User: What is the target?

Expert: It is an acyl-CoA thioester hydrolase, an enzyme that cleaves acyl-CoA into a free acid and coenzyme A.

User: This is the target sequence: MTSTAIPHSFPIGIDPADIDFMGHVNNASYLKWVQAAVISHWQRLAPADAVASHLWVALKHEITYRKPAFLDDEVIATVLLEKVQGARAFYETIIRRGEDVLAEVRSSWCCLDAETLRPARLTDSVIEHFYPPRD
This is the starting nanobody: QVQLVESGGGMVQPGGSLRLSCAASGFTISSSNMSWVRRAPGKGPEWVSYIDGAFGLPIYADSVKGRFTISRDNAKNTLYLQMNSLKPEDTALYYCARIDIEDEEVTTYWGQGTQVTVSS

Co-folded model of the target and the binder:
Amino acid sequence: MTSTAIPHSFPIGIDPADIDFMGHVNNASYLKWVQAAVISHWQRLAPADAVASHLWVALKHEITYRKPAFLDDEVIATVLLEKVQGARAFYETIIRRGEDVLAEVRSSWCCLDAETLRPARLTDSVIEHFYPPRD
Amino acid sequence: QVQLVESGGGMVQPGGSLRLSCAASGFTISSSNMSWVRRAPGKGPEWVSYIDGAFGLPIYADSVKGRFTISRDNAKNTLYLQMNSLKPEDTALYYCARIDIEDEEVTTYWGQGTQVTVSS
């Protein structure tokens, strides 16, 4: 059985420093937004003791740029956990301005145990927090 | 060789401040994922703060937000943890760590730790 994880919406604060010479957000800034959004998702949904005992590091981002973003845009990142395999979590993040998709991102992350800072498998009880409760 | 040397620990009263330093050699702090982790007696280990190598964006554990600040001095190749409004529960051995990622594999390097004791 496959259920869809709880999505997380994260408002983006666009900094004037994100704007390139041509007046739109530079492509690297999207990665900054994705990392903040994914960490916010974890901190919002995971149990407090799991948040305290684990750290996440990004391994890979694959980004498709659809439309430029501008300083005055109201931008939202929507994060969705796609799957967990051992110590790795796989995310999709869609960056939008209203109905316009600005970027689509797929990311992989490694969960680290706070004691060793080495890869650590998440328990099923922690993972269940990212899915709607059963009926 | 990668080396991390912490300093700046000590004994302080509740409400006090300390600044921890982590002098790095064998790599460049400004491009590295770095973390502070603490181990309190009778409690499990806790990550305290993290700063990513690419953007220098700090992340804090909820227990320290608003009180601790991670920063780095690229000219001195040194990572800092400014700790304000210290509480007895901040008593711990504080470690600096480098989290290196190569070909999607994680390698971690640790300092020796510096003791922080908060008591009246």
What is the site like?

Expert: Numbering runs sequentially along each chain, without an antibody scheme. The target offers a helix spanning A28 to I39, strands carrying L55 to K60, R88, C110 and L112, and a loop from A114 to P119. The binder's CDR2 faces the helix, its CDR3 lies over the strands and loop, and its framework also meets the loop. All structures and binding outcomes here are computed predictions, not measurements.

User: If we swap in S35T/T108F, does the binder hold the target any differently?

Expert: Yes, it is predicted to hold far less well. Binder S35 only grazes the target, but T108 rests on target L117 and hydrogen-bonds to its backbone. Phenylalanine lacks threonine's hydroxyl, which may matter, though the variant has no reliable pose to inspect. The starting design stays the parent, the base for further mutations.

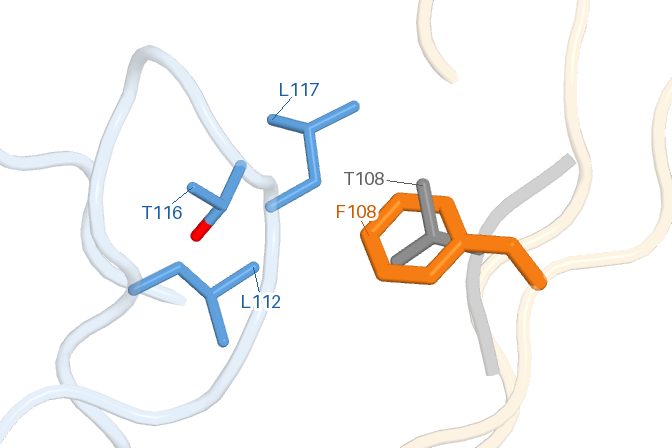
T108F beside target L112, T116 and L117, with the old side chain gray, the new one orange and target residues blue. Dashes in these pictures mark polar contacts in a single prediction; only those that persist from model to model count as bonds in the text.

User: Say what I99W/E104D does to the interaction.

Expert: It greatly loosens the modelled interaction, leaving no dependable pose. In the parent's CDR3, I99 sits against target V57, L112 and L117, and E104 forms a salt bridge with target R88. Tryptophan may fit poorly, and the shorter aspartate may pair less well.

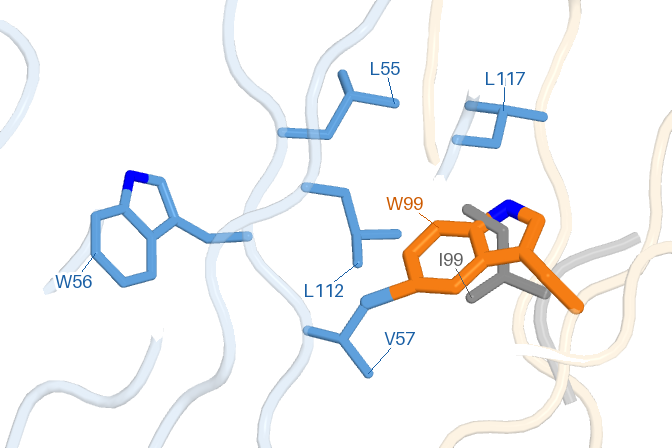
I99W among target V57, L112 and L117.

User: Relative to the parent, would Y50I/D52Y/P58T raise or lower binding?

Expert: It is expected to raise it. In CDR2, D52 only brushes target Q35, whereas Y52 lies against target Q35, I39, W56 and V57 and hydrogen-bonds to the W56 backbone. Binder I50 keeps target L55 but gives up V57, and position 58 makes no lasting contact either way. Binder E104 gains target L59, while binder L57 and I59 lose target K32 and I39, respectively. The new ring plausibly fills space between helix and strand, though the trial does not isolate it. This becomes the parent.

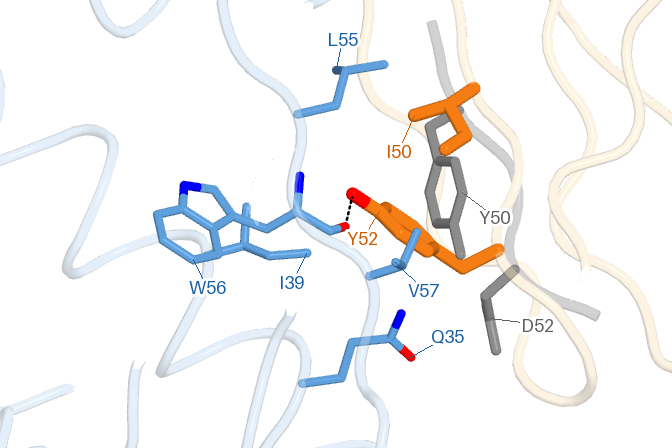
D52Y and Y50I with target Q35, I39, L55, W56 and V57.

User: Does F55W/E104W change the binder's hold?

Expert: Yes, the predicted hold is much weaker. Binder W55 keeps target A28 and L31 but loses K32. Binder W104 lies on target L59, K60 and R88 and keeps the backbone hydrogen bond to R88, but cannot form the salt bridge. Added packing, here and on the helix, apparently fails to repay these losses.

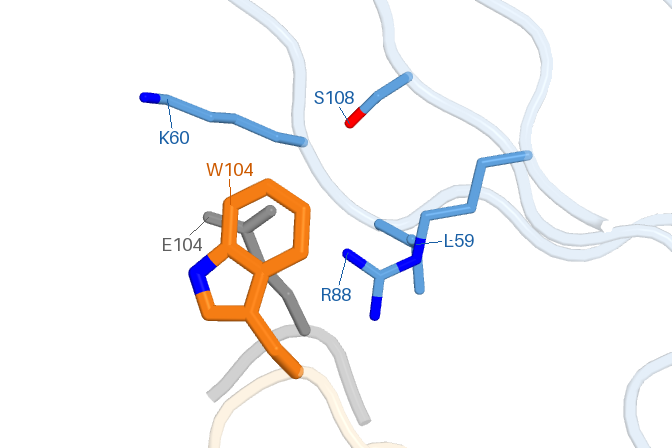
E104W with target L59, K60 and R88.

User: What does Y52D/L57F do to the interaction?

Expert: It loosens it sharply in the prediction, and no trustworthy pose emerges. The binder gives up the Y52 ring that spans helix and strand, a plausible cost. It also puts a rigid ring where its L57 meets target Q35, with unknown effect.

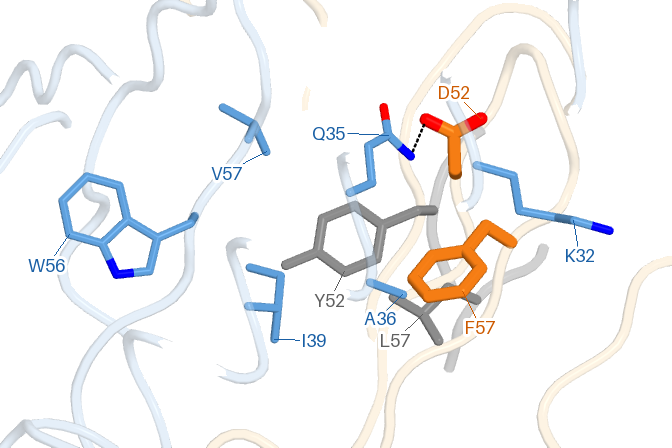
L57F and Y52D near target Q35, I39 and W56.

User: Would Y52D/I99L/E104D be expected to raise or lower binding?

Expert: Lower it, by a lot, with no credible pose predicted. Besides removing the Y52 ring, it reshapes binder residue 99, which rests on target L112 and L117, and shortens the acid paired with target R88. Any of these could contribute.

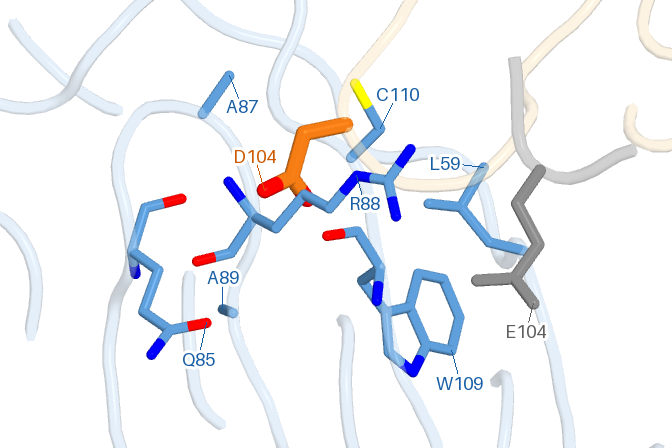
E104D, laid onto the earlier design's pose, near target L59 and R88.

User: With F55H/I99L/E105D, does the binder hold on differently?

Expert: Yes, it is predicted to lose much of its hold, and its placement is uncertain. Parent F55 covers target A28, L31 and K32, a patch that may suit polar histidine less. Leucine moves the branch point of binder residue 99, and E105D shortens another salt-bridge partner of target R88.

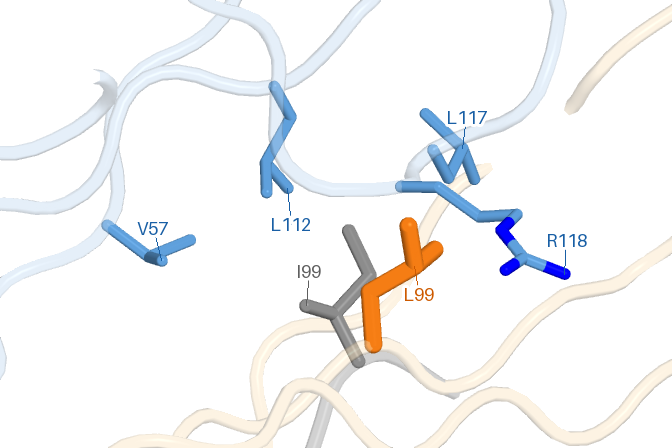
I99L, overlaid on the earlier design's pose, with target V57, L112 and L117.

User: Say what I101Y/V106L does to the interaction.

Expert: It markedly loosens the computed interaction. Binder Y101 keeps target L59 but loses V57, while binder L106 trades target L112 for V57 and keeps C110 and P119. Binder E104 loses both its packing on target L59 and its salt bridge to R88, suggesting that the larger side chains displace CDR3.

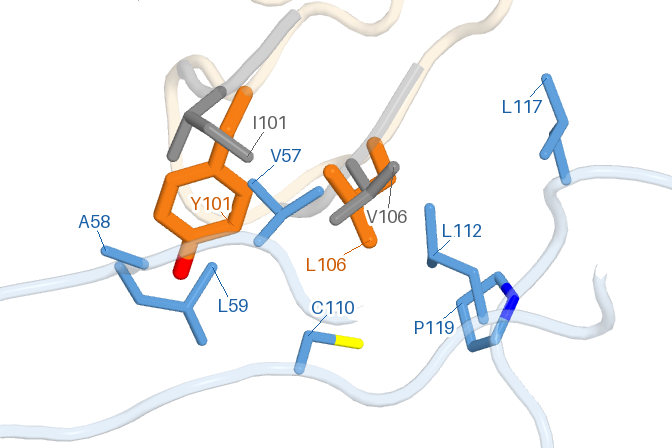
V106L and I101Y with target V57, L59, C110, L112 and P119.

User: Is S35T/L57I likely to raise or lower binding?

Expert: Lower it steeply, the prediction says. Binder residue 35 loses its faint touch on target L117, and residue 57 leaves target Q35 and merely skims L31. The pose shifts, taking framework V37 off target L117. Even conservative mutations can move a binder, though which one does so here is unclear.

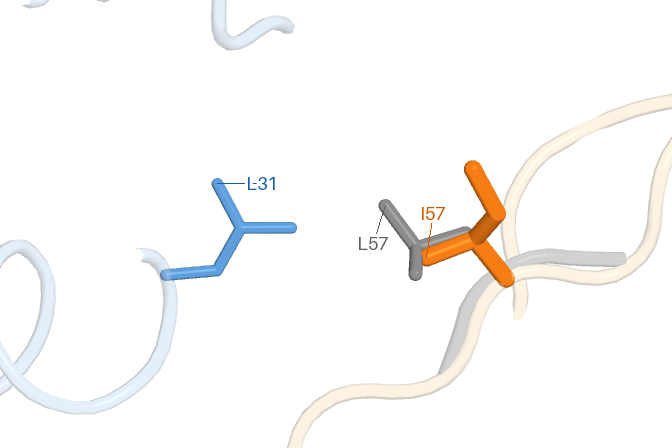
L57I near target L31, with the old binder laid onto the new pose.

User: If we swap in I50Y/E104D, is the hold different?

Expert: Yes, the modelled hold is far poorer. Binder residue 50 leaves target L55 and only grazes V57, and binder Y52 loses target V57, perhaps because the tyrosines crowd each other. Binder D104 keeps the salt bridge to target R88 but loses the backbone hydrogen bond and the contact with target L59, so charge alone may not suffice.

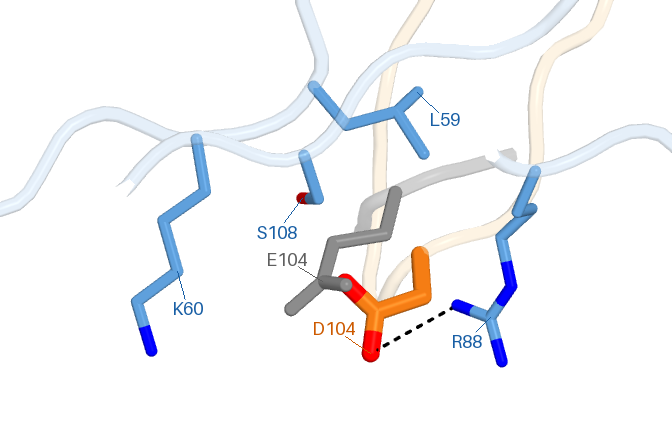
E104D with target L59, K60 and R88.

User: How does Y52W/F55Y affect the interaction?

Expert: It is predicted to loosen it severely, with no settled pose. Both binder positions stay aromatic, but tryptophan may be too large between target I39 and W56, and an added hydroxyl may not suit target A28 and L31.

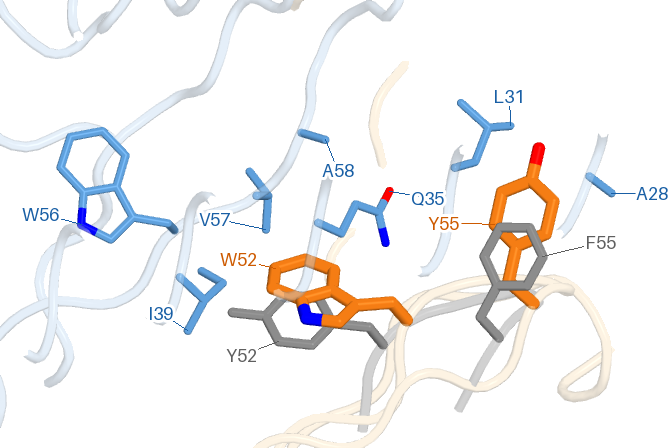
Y52W and F55Y with target A28, L31, I39 and W56.

User: Against the parent, would L57M/I99V raise or lower binding?

Expert: Raise it, according to the prediction. Binder L57 rests only on target Q35, while the longer, flexible M57 also reaches A36 and I39, and binder I59 regains target I39. Binder V99 keeps target L112 and L117 with less bulk. Broader coverage of the helix is a plausible reason, but the mutations are not separated. Both carry into the new parent.

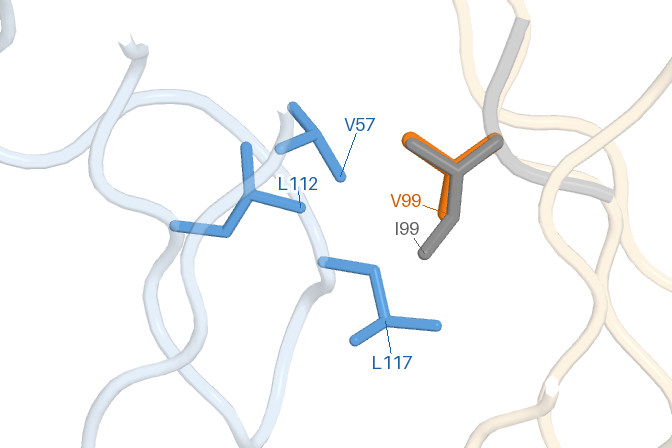
I99V with target V57, L112 and L117.

User: Does the binder hold on any differently with F55Q/T108L?

Expert: Yes, its predicted hold falls greatly, and no pose is reliable. Glutamine removes the binder's ring from the target helix, and leucine removes the hydroxyl that probably bonds to the backbone of target L117.

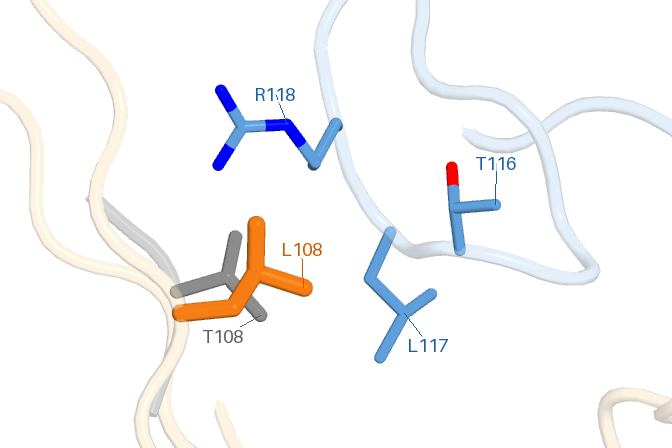
T108L, placed on the earlier design's pose, by target T116, L117 and R118.

User: Say what I101L/T108V does to the interaction.

Expert: It loosens the modelled interaction drastically, leaving the pose unresolved. Valine resembles binder T108 in shape but lacks its hydroxyl, again pointing to the bond with target L117. However, leucine at binder position 101 could also fit target V57 and L59 poorly.

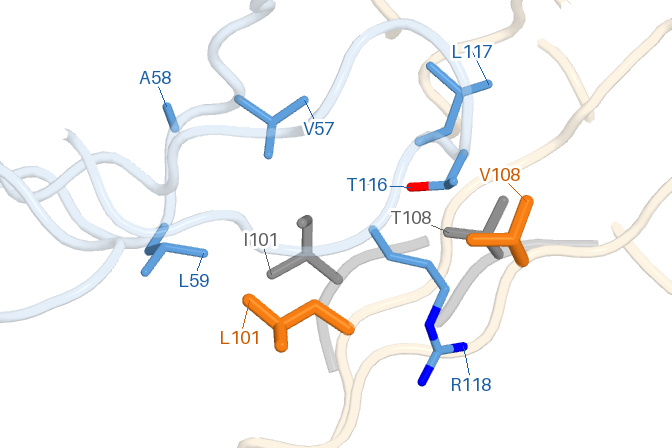
I101L and T108V, laid onto the earlier design's pose, with target V57, L59 and L117.

User: Would I59L/I101V raise or lower binding?

Expert: It is expected to raise it. The binder's L59 touches target I39 just as isoleucine does, and binder V101 keeps the target's L59 while letting go of V57. These contacts do not explain the gain. The variant becomes the parent.

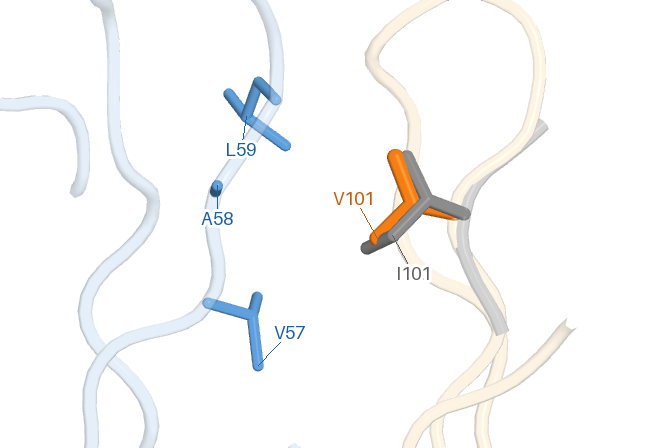
I101V with target V57, A58 and L59.

User: If we swap in Y52D/L59I/E104D, does the hold change?

Expert: Yes, it is computed to be far weaker, without a convincing pose. The binder loses the Y52 ring, returns to isoleucine beside target I39, and shortens the glutamate that lies along target L59 and K60 and pairs with R88. Their shares cannot be separated.

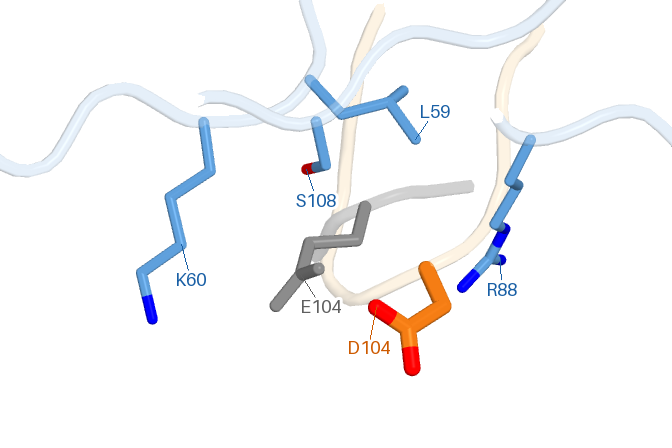
E104D beside target L59, K60, R88 and S108.

User: What does Y52D/E102I do to the interaction?

Expert: It greatly loosens the predicted interaction. Binder D52 hydrogen-bonds to target Q35 but loses tyrosine's packing and its bond to target W56, and binder F55 slips off target A28. Binder residue 102 has no persistent contact in either form, so the missing tyrosine is the likelier cause.

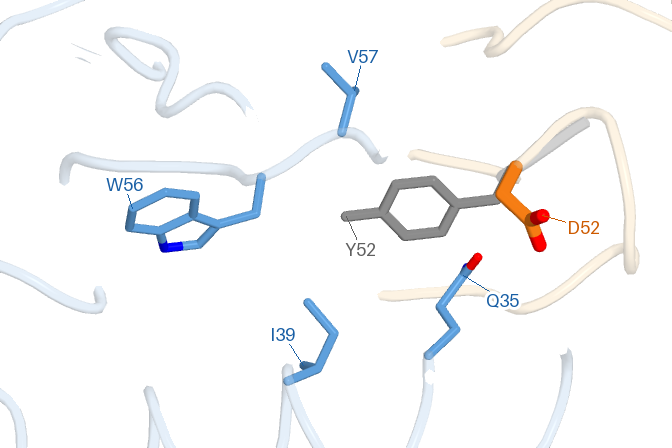
Y52D with target Q35, I39, W56 and V57.

User: Which design comes out best overall?

Expert: The one carrying Y50I/D52Y/L57M/P58T/I59L/I99V/I101V. It is predicted to bind far better than the start, with a confidently modelled interface.
Its sequence is: QVQLVESGGGMVQPGGSLRLSCAASGFTISSSNMSWVRRAPGKGPEWVSIIYGAFGMTLYADSVKGRFTISRDNAKNTLYLQMNSLKPEDTALYYCARVDVEDEEVTTYWGQGTQVTVSS

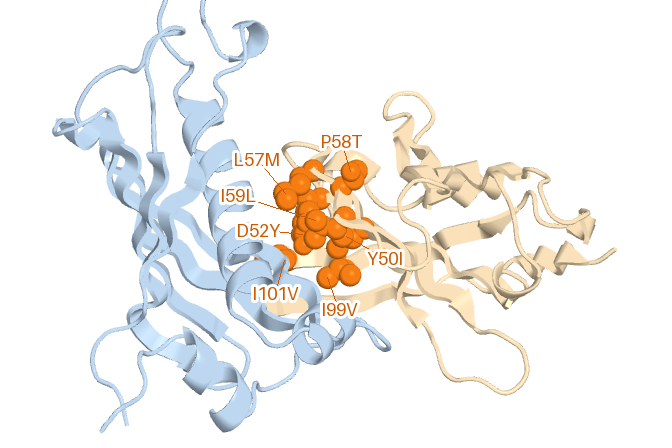
The whole final complex, with the target pale blue, the binder pale orange and side chains that differ from the start as orange spheres.

User: What does this target want from a binder?

Expert: In CDR2, the predictions favor tyrosine at 52, joining the target's helix and strand and bonding to its W56 backbone. Around it they favor nonpolar side chains: binder I50 on target L55, F55 on target A28, L31 and K32, and M57 and L59 around target I39.

In CDR3, they favor compact valines at 99, 101 and 106 against the target's hydrophobic strands and loop, glutamates at 104 and 105 for target R88, and threonine at 108 for the backbone of target L117. Framework V37 and W110 also rest on that leucine.

They disfavor variants that put aspartate or tryptophan at binder position 52, replace F55, enlarge those CDR3 hydrophobic residues, shorten or neutralize E104, or remove the T108 hydroxyl. Every trial combines mutations, so these single-position preferences remain inferences.